Our target is the cysteine-rich CPXCG protein from Sulfurospirillum, and its sequence is: MNHTLFDKTITCPYCWESFSIFIEPSLELGECYVEDCYVCCRPMEIYIASKDDDLIEIRIQRIEGNAF
We started from an antibody Fv, with its heavy chain (HC) and light chain (LC) each numbered sequentially as shown: VH: QVQLVQSGAEVKKPGSSVKVSCKASGYTFASRAIHWVRQAPGQGLEWIGYILLSYGSTEYNQNFKDKATITADESTNTAYMELSSLRSEDTAFYFCARRFPTLDYWGQGTTVTVSS VL: DIQLTQSPSSLSASVGDRVTMSCKSSQSLLEFPNYANPLAWYQQKPGKAPKLLIYWVDVLQSGVPSRFSGSGSGTDFTLTISSLQPEDIATYYCHQSQSGHTFGGGTKLEIK

The two are predicted to dock like this:
């Protein structure tokens, strides 16, 4: 597995901290999953915005609700 | 194919309540929020609230906290919105919508008419 | 809560015209790398539910004609129709979901 292809540096939309996350390789274009921020523990929705053999692009938004 | 089908039109008297249903199909129901939006005749869109079963959360527009109650039944893939203490100002179209990544699929709307 | 002000409230244009309409938020919407800025645009025809056109400010929803585009940042956002078609007669709403959910008041688009 090409680890660098699926490692992404992101910024938390709640606390503004940056860190790397690993994107599940089995996720398809247009799918999303939730991962908690490692710093503030609030849930982030991670969307697969594009996926090619060599590139994955993601988008991150706050989850609906009062998580936290 | 994602589809949201709402219950039929309702005519109600002031002071009563109404429960509108929104049956979802074509996706994993609990994984996406269902939102409710109203539109009074000739007016714009007003957000009411949502339910997201996977996170056990509901949230409401402050203007609707004492008016609306949103629930869902995962076994039937159905969301519900109950309006209490109906007044003539509650006469409107009521829509349910799925969020992914924003309000991408909408029900056909349910007319609620409140008159004496 | 974040208020959205749309302008103009109504707009009349000819088939083939380039049409723009504005949505202004009372507070700046966040902008970070990879952040999905939750500003969307909807089209609504009389007697119908709204239809999603644009999400994340400028991403076109699947099945929506490419003559529609979105742009903007901070507090100022724009929906553009590059060449107006007769079927584009509708009311258009912007929507934010960064802090609560609010819709703009709408822009009613008519054909001359």
């Amino acid at each position: 597995m090409n680890h660098t292809l699926f490692d992404k540096t992101i910024t938390c939309p709640y606390c503004w901290e940056s860190f790397s996350i690993f994107i599940e390789p089995s996720l398809e274009l247009g799918e999303c999953y939730v991962e908690d921020c490692y710093v503030c523990c609030r849930p982030m929705e991670i969307y697969i915005a594009s996926k090619d053999d060599d590139l994955i692009e993601i988008r991150i938004q706050r989850i609906e609700g009062n998580a936290f | 194919q994602v589809q949201l089908v709402q219950s039929g039109a309702e005519v109600k008297k002031p002071g009563s309540s109404v429960k509108v249903s929104c049956k979802a199909s074509g996706y994993t129901f609990a994984s996406r929020a269902i939102h409710w939006v109203r539109q009074a005749p000739g007016q714009g869109l007003e957000w009411i609230g949502y339910i997201l079963l996977s996170y056990g959360s509901t949230e409401y527009n402050q203007n609707f906290k004492d008016k609306a109650t949103i629930t869902a039944d995962e076994s039937t893939n159905t969301a519900y919105m109950e309006l209490s203490s109906l007044r003539s100002e509650d006469t409107a179209f009521y829509f349910c919508a799925r969020r992914f990544p924003t309000l991408d699929y909408w029900g056909q709307g349910t007319t609620v008419t409140v008159s004496s | 809560d974040i208020q959205l002000t749309q302008s103009p409230s109504s707009l009349s244009a000819s088939v083939g015209d380039r049409v723009t309409m504005s949505c202004k938020s009372s507070q700046s919407l966040l902008e970070f790398p990879n952040y999905a800025n939750p500003l969307a645009w909807y089209q609504q025809k009389p007697g119908k539910a709204p239809k999603l056109l644009i999400y994340w400010v400028d991403v076109l929803q699947s099945g929506v004609p490419s003559r529609f585009s979105g742009s903007g940042s901070g507090t100022d956002f724009t929906l553009t129709i590059s060449s107006l078609q007769p079927e584009d007669i509708a009311t258009y709403y912007c929507h934010q979901s960064q802090s609560g959910h609010t819709f703009g008041g709408g822009t009613k688009l008519e054909i001359k």
Every structure and every binding effect I describe here was computed, not measured.

We began with LC Phe32→Gly + LC Tyr35→Leu + LC Pro38→Leu, evaluated for its effect on binding to the target, and the predicted call was favorable. All three sit in CDR-L1. Phe32 had packed against the target's Thr11, and Gly32 gave that up. Leu35 kept Tyr35's packing on target Pro13, while Leu38 picked up target Gln61, which Pro38 had not touched. Nearby, LC Asn34 gained a side-chain hydrogen bond to the backbone of target Thr9. A smaller, greasy side chain seemed enough for Pro13, though we can't divide the credit among the three. This variant became the parent sequence.

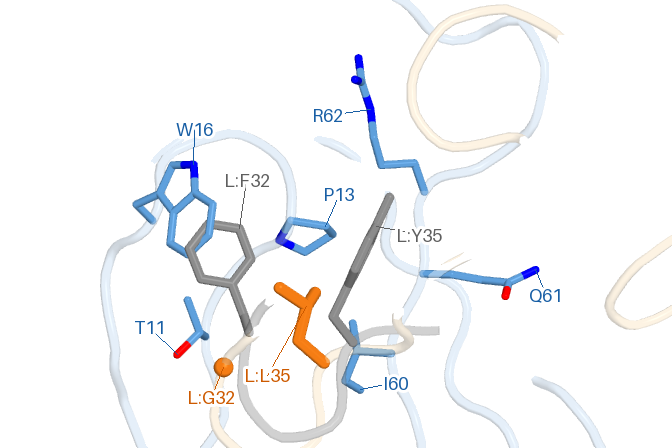
Close-up of LC Tyr35→Leu and LC Phe32→Gly, old side chains gray, new ones orange, and target residues Thr11, Pro13, Trp16, Ile60, Gln61 and Arg62 blue. The close-ups each come from a single predicted structure, whose polar contacts are dashed; a bond that most other predictions lack is treated as absent in the text.

Next came HC Leu52→Trp + HC Glu59→Gln, both in CDR-H2. Predicted binding by this variant trailed that of the parent sequence. Leu52 had only grazed target Ile63 and Glu64; Trp52 packed on target Val34, Glu45 and Ile63. Gln59, however, lost Glu59's packing on target Gly65, and HC His35 and HC Arg99 both lost their packing on target Glu64. Our inference was that the bulky indole gained its contacts at its neighbors' expense. The parent sequence stayed as it was.

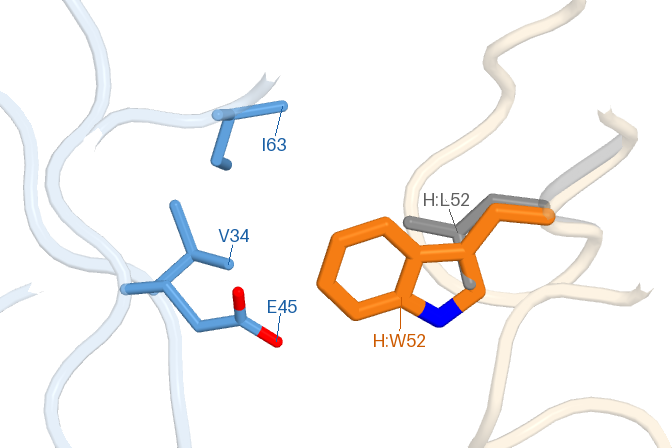
Close-up of HC Leu52→Trp, the old binder laid onto the new pose, with target Val34, Glu45 and Ile63.

We then took LC Leu35→Ile + LC Ser97→Tyr, in CDR-L1 and CDR-L3. Affinity for the target, with the parent sequence as reference, was predicted to decrease. Ile35 actually touched more of the target, adding Thr11 and Trp16 to Pro13. Tyr97 merely skimmed target Gln61, where Ser97 had made no steady contact. HC Tyr50 lost its hydrogen bond to the backbone of target Glu64, which may be part of the cost. We kept the parent sequence.

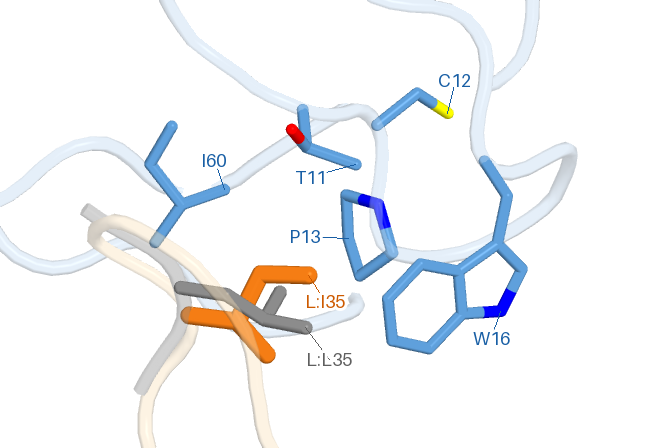
Close-up of LC Leu35→Ile with target Thr11, Cys12, Pro13, Trp16 and Ile60.

The following variant was HC Phe100→Tyr + HC Pro101→Leu + LC Leu35→Trp, evaluated for its effect on binding to the target, and the predicted call was strongly unfavorable. In CDR-H3, Phe100 had packed on target Cys32 and Tyr47; Tyr100 made only passing contact with Cys32, Glu45 and Gln61. Leu101 kept the backbone hydrogen bond to Gln61 but lost Pro101's packing on Tyr47. Trp35, in CDR-L1, reached Thr11, Cys12, Pro13 and Trp16 on the target. The extra polar hydroxyl on Tyr100 may have suited that greasy spot poorly, but three replacements came together. The parent sequence stood.

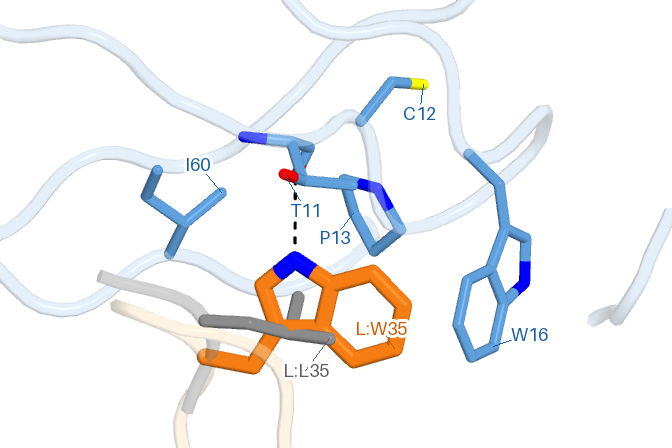
Close-up of LC Leu35→Trp with target Thr11, Cys12, Pro13, Trp16 and Ile60.

With HC Arg99→Lys + LC Leu30→Asp, predicted binding trailed that of the parent sequence. Arg99, in CDR-H3, had formed salt bridges with target Glu45 and Glu64 and a side-chain hydrogen bond to the backbone of target Arg62. Lys99 kept the positive charge but only brushed Glu45 and Gln61. In CDR-L1, Leu30 had packed on target Trp16, and Asp30 held nothing steadily. A charged acid was probably a poor partner for that aromatic ring. We went back to the parent sequence.

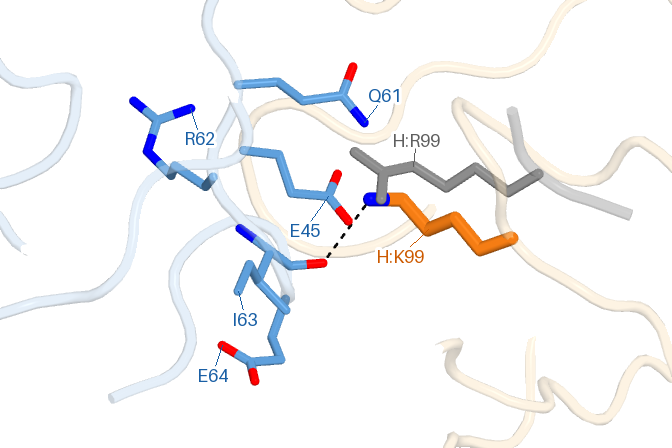
Close-up of HC Arg99→Lys with target Glu45, Gln61, Arg62, Ile63 and Glu64.

HC Tyr50→Lys + HC Arg99→Tyr came next. Affinity for the target, with the parent sequence as reference, was predicted to decrease. Tyr50, in CDR-H2, had packed on target Glu64 and Gly65 and hydrogen-bonded to their backbone. Lys50 made a salt bridge with Glu64 instead. Tyr99 packed on Glu64 but lost Arg99's salt bridges and its bond to Arg62. Moving the positive charge to position 50 apparently didn't make up for removing it from 99. The parent sequence was unchanged.

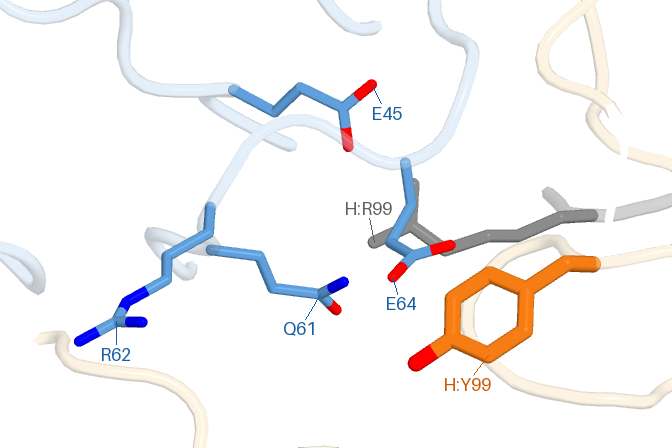
Close-up of HC Arg99→Tyr with target Glu45, Gln61, Arg62 and Glu64.

Then we had HC Tyr50→Phe + LC Asn34→Ile + LC Leu38→Ile, evaluated for its effect on binding to the target, and the predicted call was strongly unfavorable. Phe50 still packed on target Glu64 and Gly65, but without the hydroxyl it lost the hydrogen bonds. Ile34, in CDR-L1, kept the backbone pairing with target Ile60 and lost the side-chain hydrogen bond to Thr9. Ile38 let go of Gln61. The likely common thread was lost polar contact, though the shares can't be separated. The parent sequence carried on.

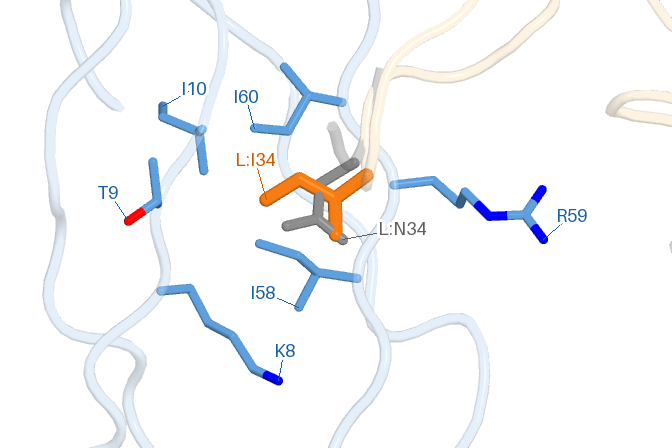
Close-up of LC Asn34→Ile with target Lys8, Thr9, Ile10, Ile58, Arg59 and Ile60.

For HC Glu59→Pro + LC Leu35→Phe, predicted binding trailed that of the parent sequence by a wide margin. Phe35 packed broadly, on target Thr11, Cys12, Pro13, Trp16 and Ile60, while Pro59 just grazed Gly65. The whole modelled pose shifted, and HC Arg99 lost its salt bridge with target Glu64. New contacts from HC Arg32 and HC Tyr55 didn't rescue the prediction. Perhaps the larger ring at 35 forced the shift, but Pro59 could equally have contributed. We stayed with the parent sequence.

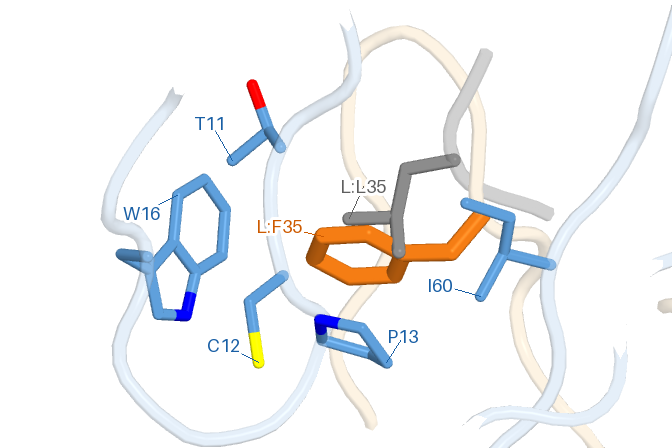
Close-up of LC Leu35→Phe with target Thr11, Cys12, Pro13, Trp16 and Ile60.

HC Ser57→Asp + LC Pro33→His was next, and affinity for the target, with the parent sequence as reference, was predicted to increase. Ser57, in CDR-H2, had made no steady contact; Asp57 packed on target Ala67. In CDR-L1, Pro33 had only skimmed the target, whereas His33 packed on Thr9 and Ile10 and formed backbone hydrogen bonds with Thr11. Proline has no backbone N–H to offer, so His33 probably made that pairing easier. Neither replacement was tested alone, and both went into the new parent sequence.

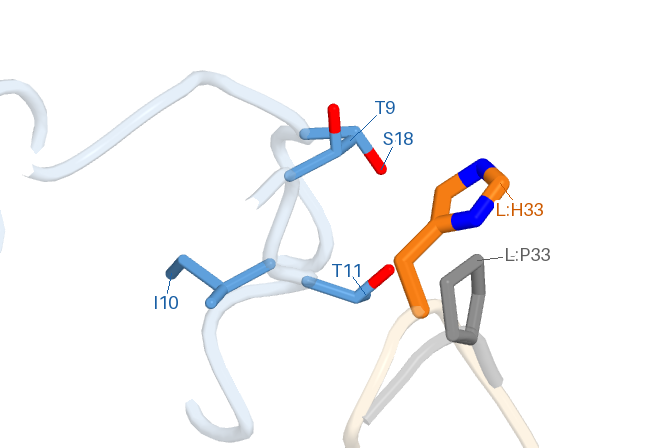
Close-up of LC Pro33→His with target Thr9, Ile10, Thr11 and Ser18.

A single replacement followed, HC Pro101→Ala in CDR-H3, evaluated for its effect on binding to the target, and the predicted call was neutral. Ala101 kept both of Pro101's contacts, the packing on target Tyr47 and the backbone hydrogen bond to Gln61. That probably explains the small effect: the smaller side chain was sufficient there. Pro101 remained in the parent sequence.

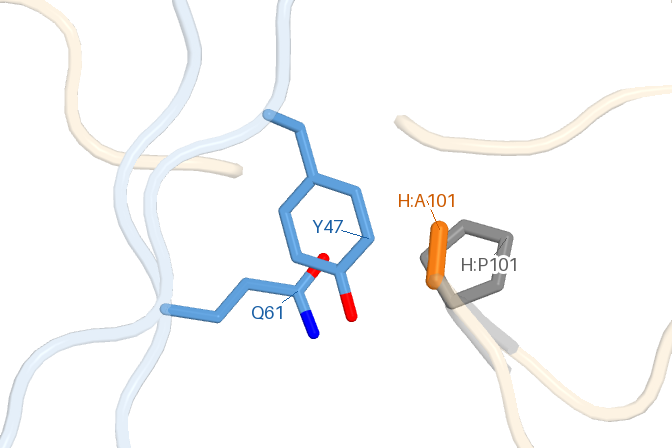
Close-up of HC Pro101→Ala with target Tyr47 and Gln61.

We turned to LC Leu30→Pro, again alone, in CDR-L1. Predicted binding by this variant surpassed that of the parent sequence. Pro30 packed on target Trp16 just as Leu30 had, and LC Leu35 even lost its packing on target Ile60. So the contacts don't explain the gain; they show only that a compact nonpolar residue still suited Trp16. Pro30 was carried forward.

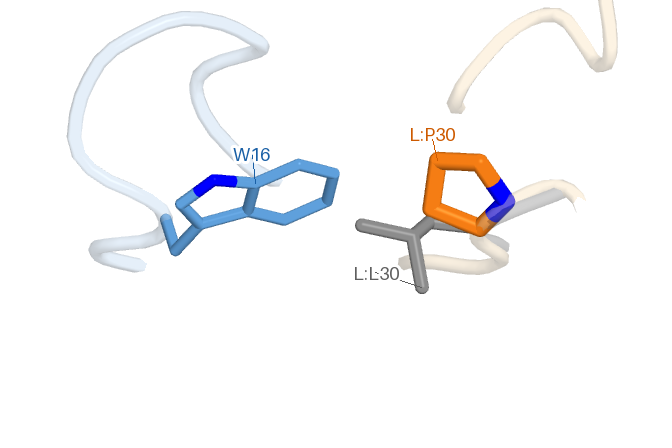
Close-up of LC Leu30→Pro with target Trp16.

With HC Tyr55→Phe + LC Leu35→Phe, affinity for the target, with the parent sequence as reference, was predicted to decrease greatly. Tyr55, in CDR-H2, had packed on target Ile63 and Phe68; Phe55 packed on Pro43 and Ile63. Phe35 touched Pro13 and Trp16, exactly as Leu35 had. Losing Phe68 may have hurt, but the contacts hardly account for so large a drop. The parent sequence held.

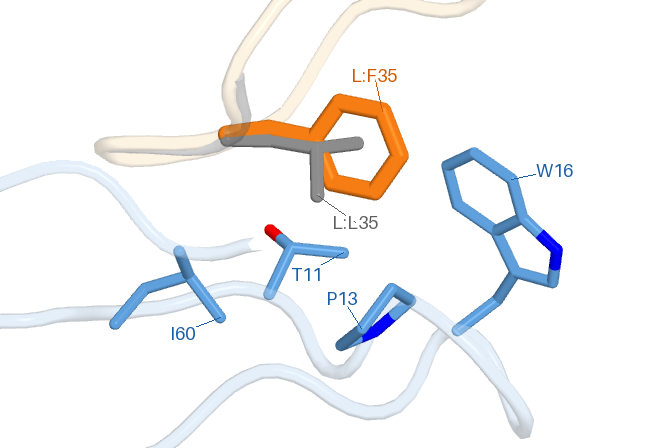
Close-up of LC Leu35→Phe with target Thr11, Pro13, Trp16 and Ile60.

HC Phe100→His + LC His101→Tyr was evaluated for its effect on binding to the target, and the predicted call was neutral. His100 kept the packing on target Tyr47 but lost Cys32. In CDR-L3, Tyr101 traded His101's hydrogen bond with target Glu64 for a side-chain one to the backbone of Gly65. HC Arg99 lost its salt bridge with Glu45 and its bond to Arg62, yet kept Glu64. Retaining an aromatic ring against Tyr47 may have limited the damage. The parent sequence was not replaced.

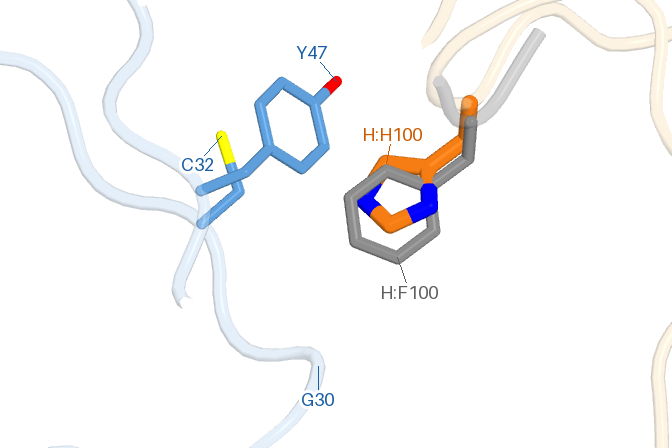
Close-up of HC Phe100→His with target Gly30, Cys32 and Tyr47.

Next, LC Asn34→Gly + LC Leu35→Phe, two neighbors in CDR-L1. Predicted binding trailed that of the parent sequence by a wide margin. Gly34 kept the backbone pairing with target Ile60 but, having no side chain, lost the hydrogen bond to Thr9 and the packing on Ile58. Phe35 added Cys12 to Pro13 and Trp16. The missing Asn34 side chain was a plausible cause, but Phe35 could have shared in it. We kept the parent sequence.

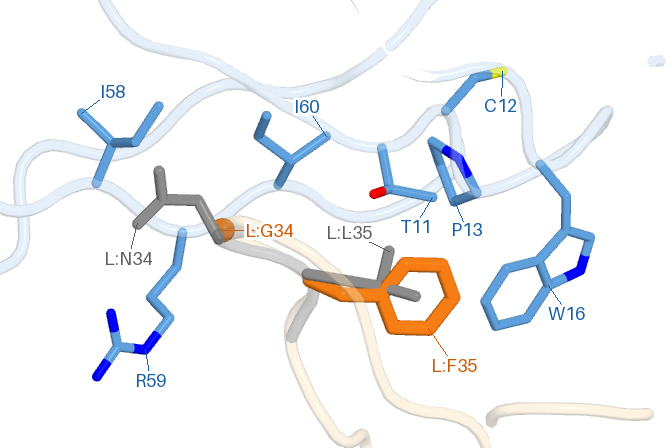
Close-up of LC Leu35→Phe and LC Asn34→Gly with target Thr11, Cys12, Pro13, Trp16, Ile58, Arg59 and Ile60.

LC His101→Tyr was then taken by itself, and affinity for the target, with the parent sequence as reference, was predicted to be maintained. The same exchange appeared, Glu64 for the backbone of Gly65, along with the same losses at HC Arg99. One polar contact seemingly stood in for another. It also suggested that HC Phe100→His had added little cost of its own in the earlier pair. His101 stayed in the parent sequence.

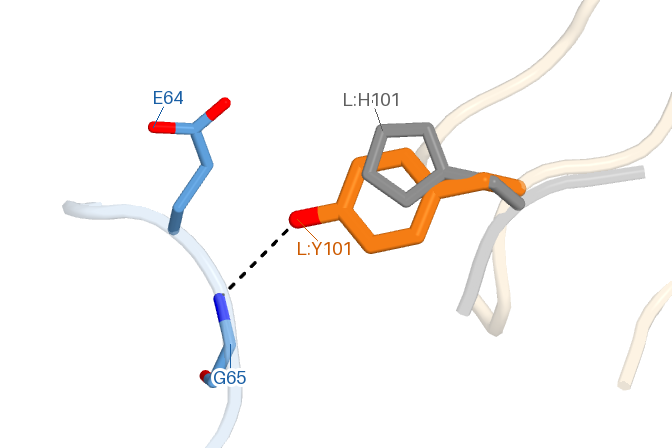
Close-up of LC His101→Tyr with target Glu64 and Gly65.

Then came HC Glu59→Tyr + LC Leu35→Ile + LC Trp56→Phe, evaluated for its effect on binding to the target, and the predicted call was strongly unfavorable. Tyr59 lost even Glu59's light touch on target Gly65 and Asn66. Ile35 added Thr11 to Pro13 and Trp16. In CDR-L2, Phe56 still packed on Tyr47 and Arg59 but lost Trp56's hydrogen bond to Gln61, a loss that may have mattered, since phenylalanine has no polar group to replace it. The parent sequence was retained.

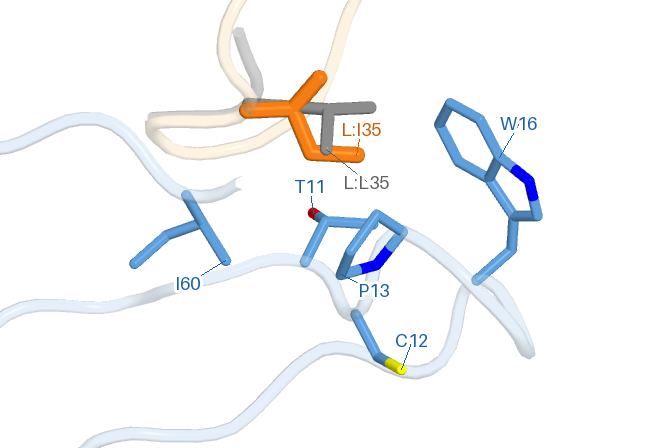
Close-up of LC Leu35→Ile with target Thr11, Cys12, Pro13, Trp16 and Ile60.

That left the variant carrying HC Ser57→Asp, LC Leu30→Pro, LC Phe32→Gly, LC Pro33→His, LC Tyr35→Leu and LC Pro38→Leu as the overall best, with predicted binding far better than the starting design's: VH: QVQLVQSGAEVKKPGSSVKVSCKASGYTFASRAIHWVRQAPGQGLEWIGYILLSYGDTEYNQNFKDKATITADESTNTAYMELSSLRSEDTAFYFCARRFPTLDYWGQGTTVTVSS VL: DIQLTQSPSSLSASVGDRVTMSCKSSQSLPEGHNLANLLAWYQQKPGKAPKLLIYWVDVLQSGVPSRFSGSGSGTDFTLTISSLQPEDIATYYCHQSQSGHTFGGGTKLEIK

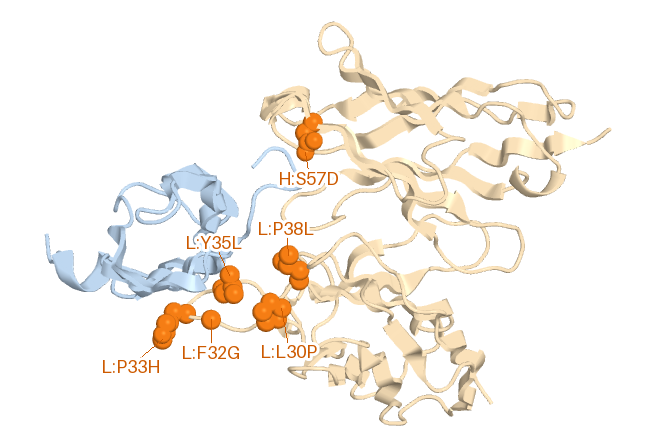
The whole final complex, target pale blue and binder pale orange, with the side chains that differ from the start as orange spheres.

So what did this target want from a binder? On the heavy chain, the predictions favored Arg99, bridging the target's Glu45 and Glu64; Lys and Tyr both did worse there, though each had company. Tyr50 was favored over Lys and Phe, with the same caution. Position 100 called for an aromatic ring against target Tyr47: Phe served, His looked tolerable, and Tyr fared badly in a mixed variant. Position 101 accepted Pro or Ala equally.

On the light chain, Asn34 looked valuable for its side-chain bond to Thr9, which both Ile and Gly lost in poorly ranked combinations. Position 30 favored a compact nonpolar residue against Trp16, and Pro there was the clearest single gain. His33 came with a gain, shared with HC Asp57. Position 101 accepted His or Tyr, and Trp56 was best left alone.

Position 35 carried the most useful warning. Leu was favored, while Ile, Phe and Trp all ranked worse, often with as many contacts or more. None was tested alone, so some doubt remains, but the predictions advise against filling that site with bulk simply to touch more of the target.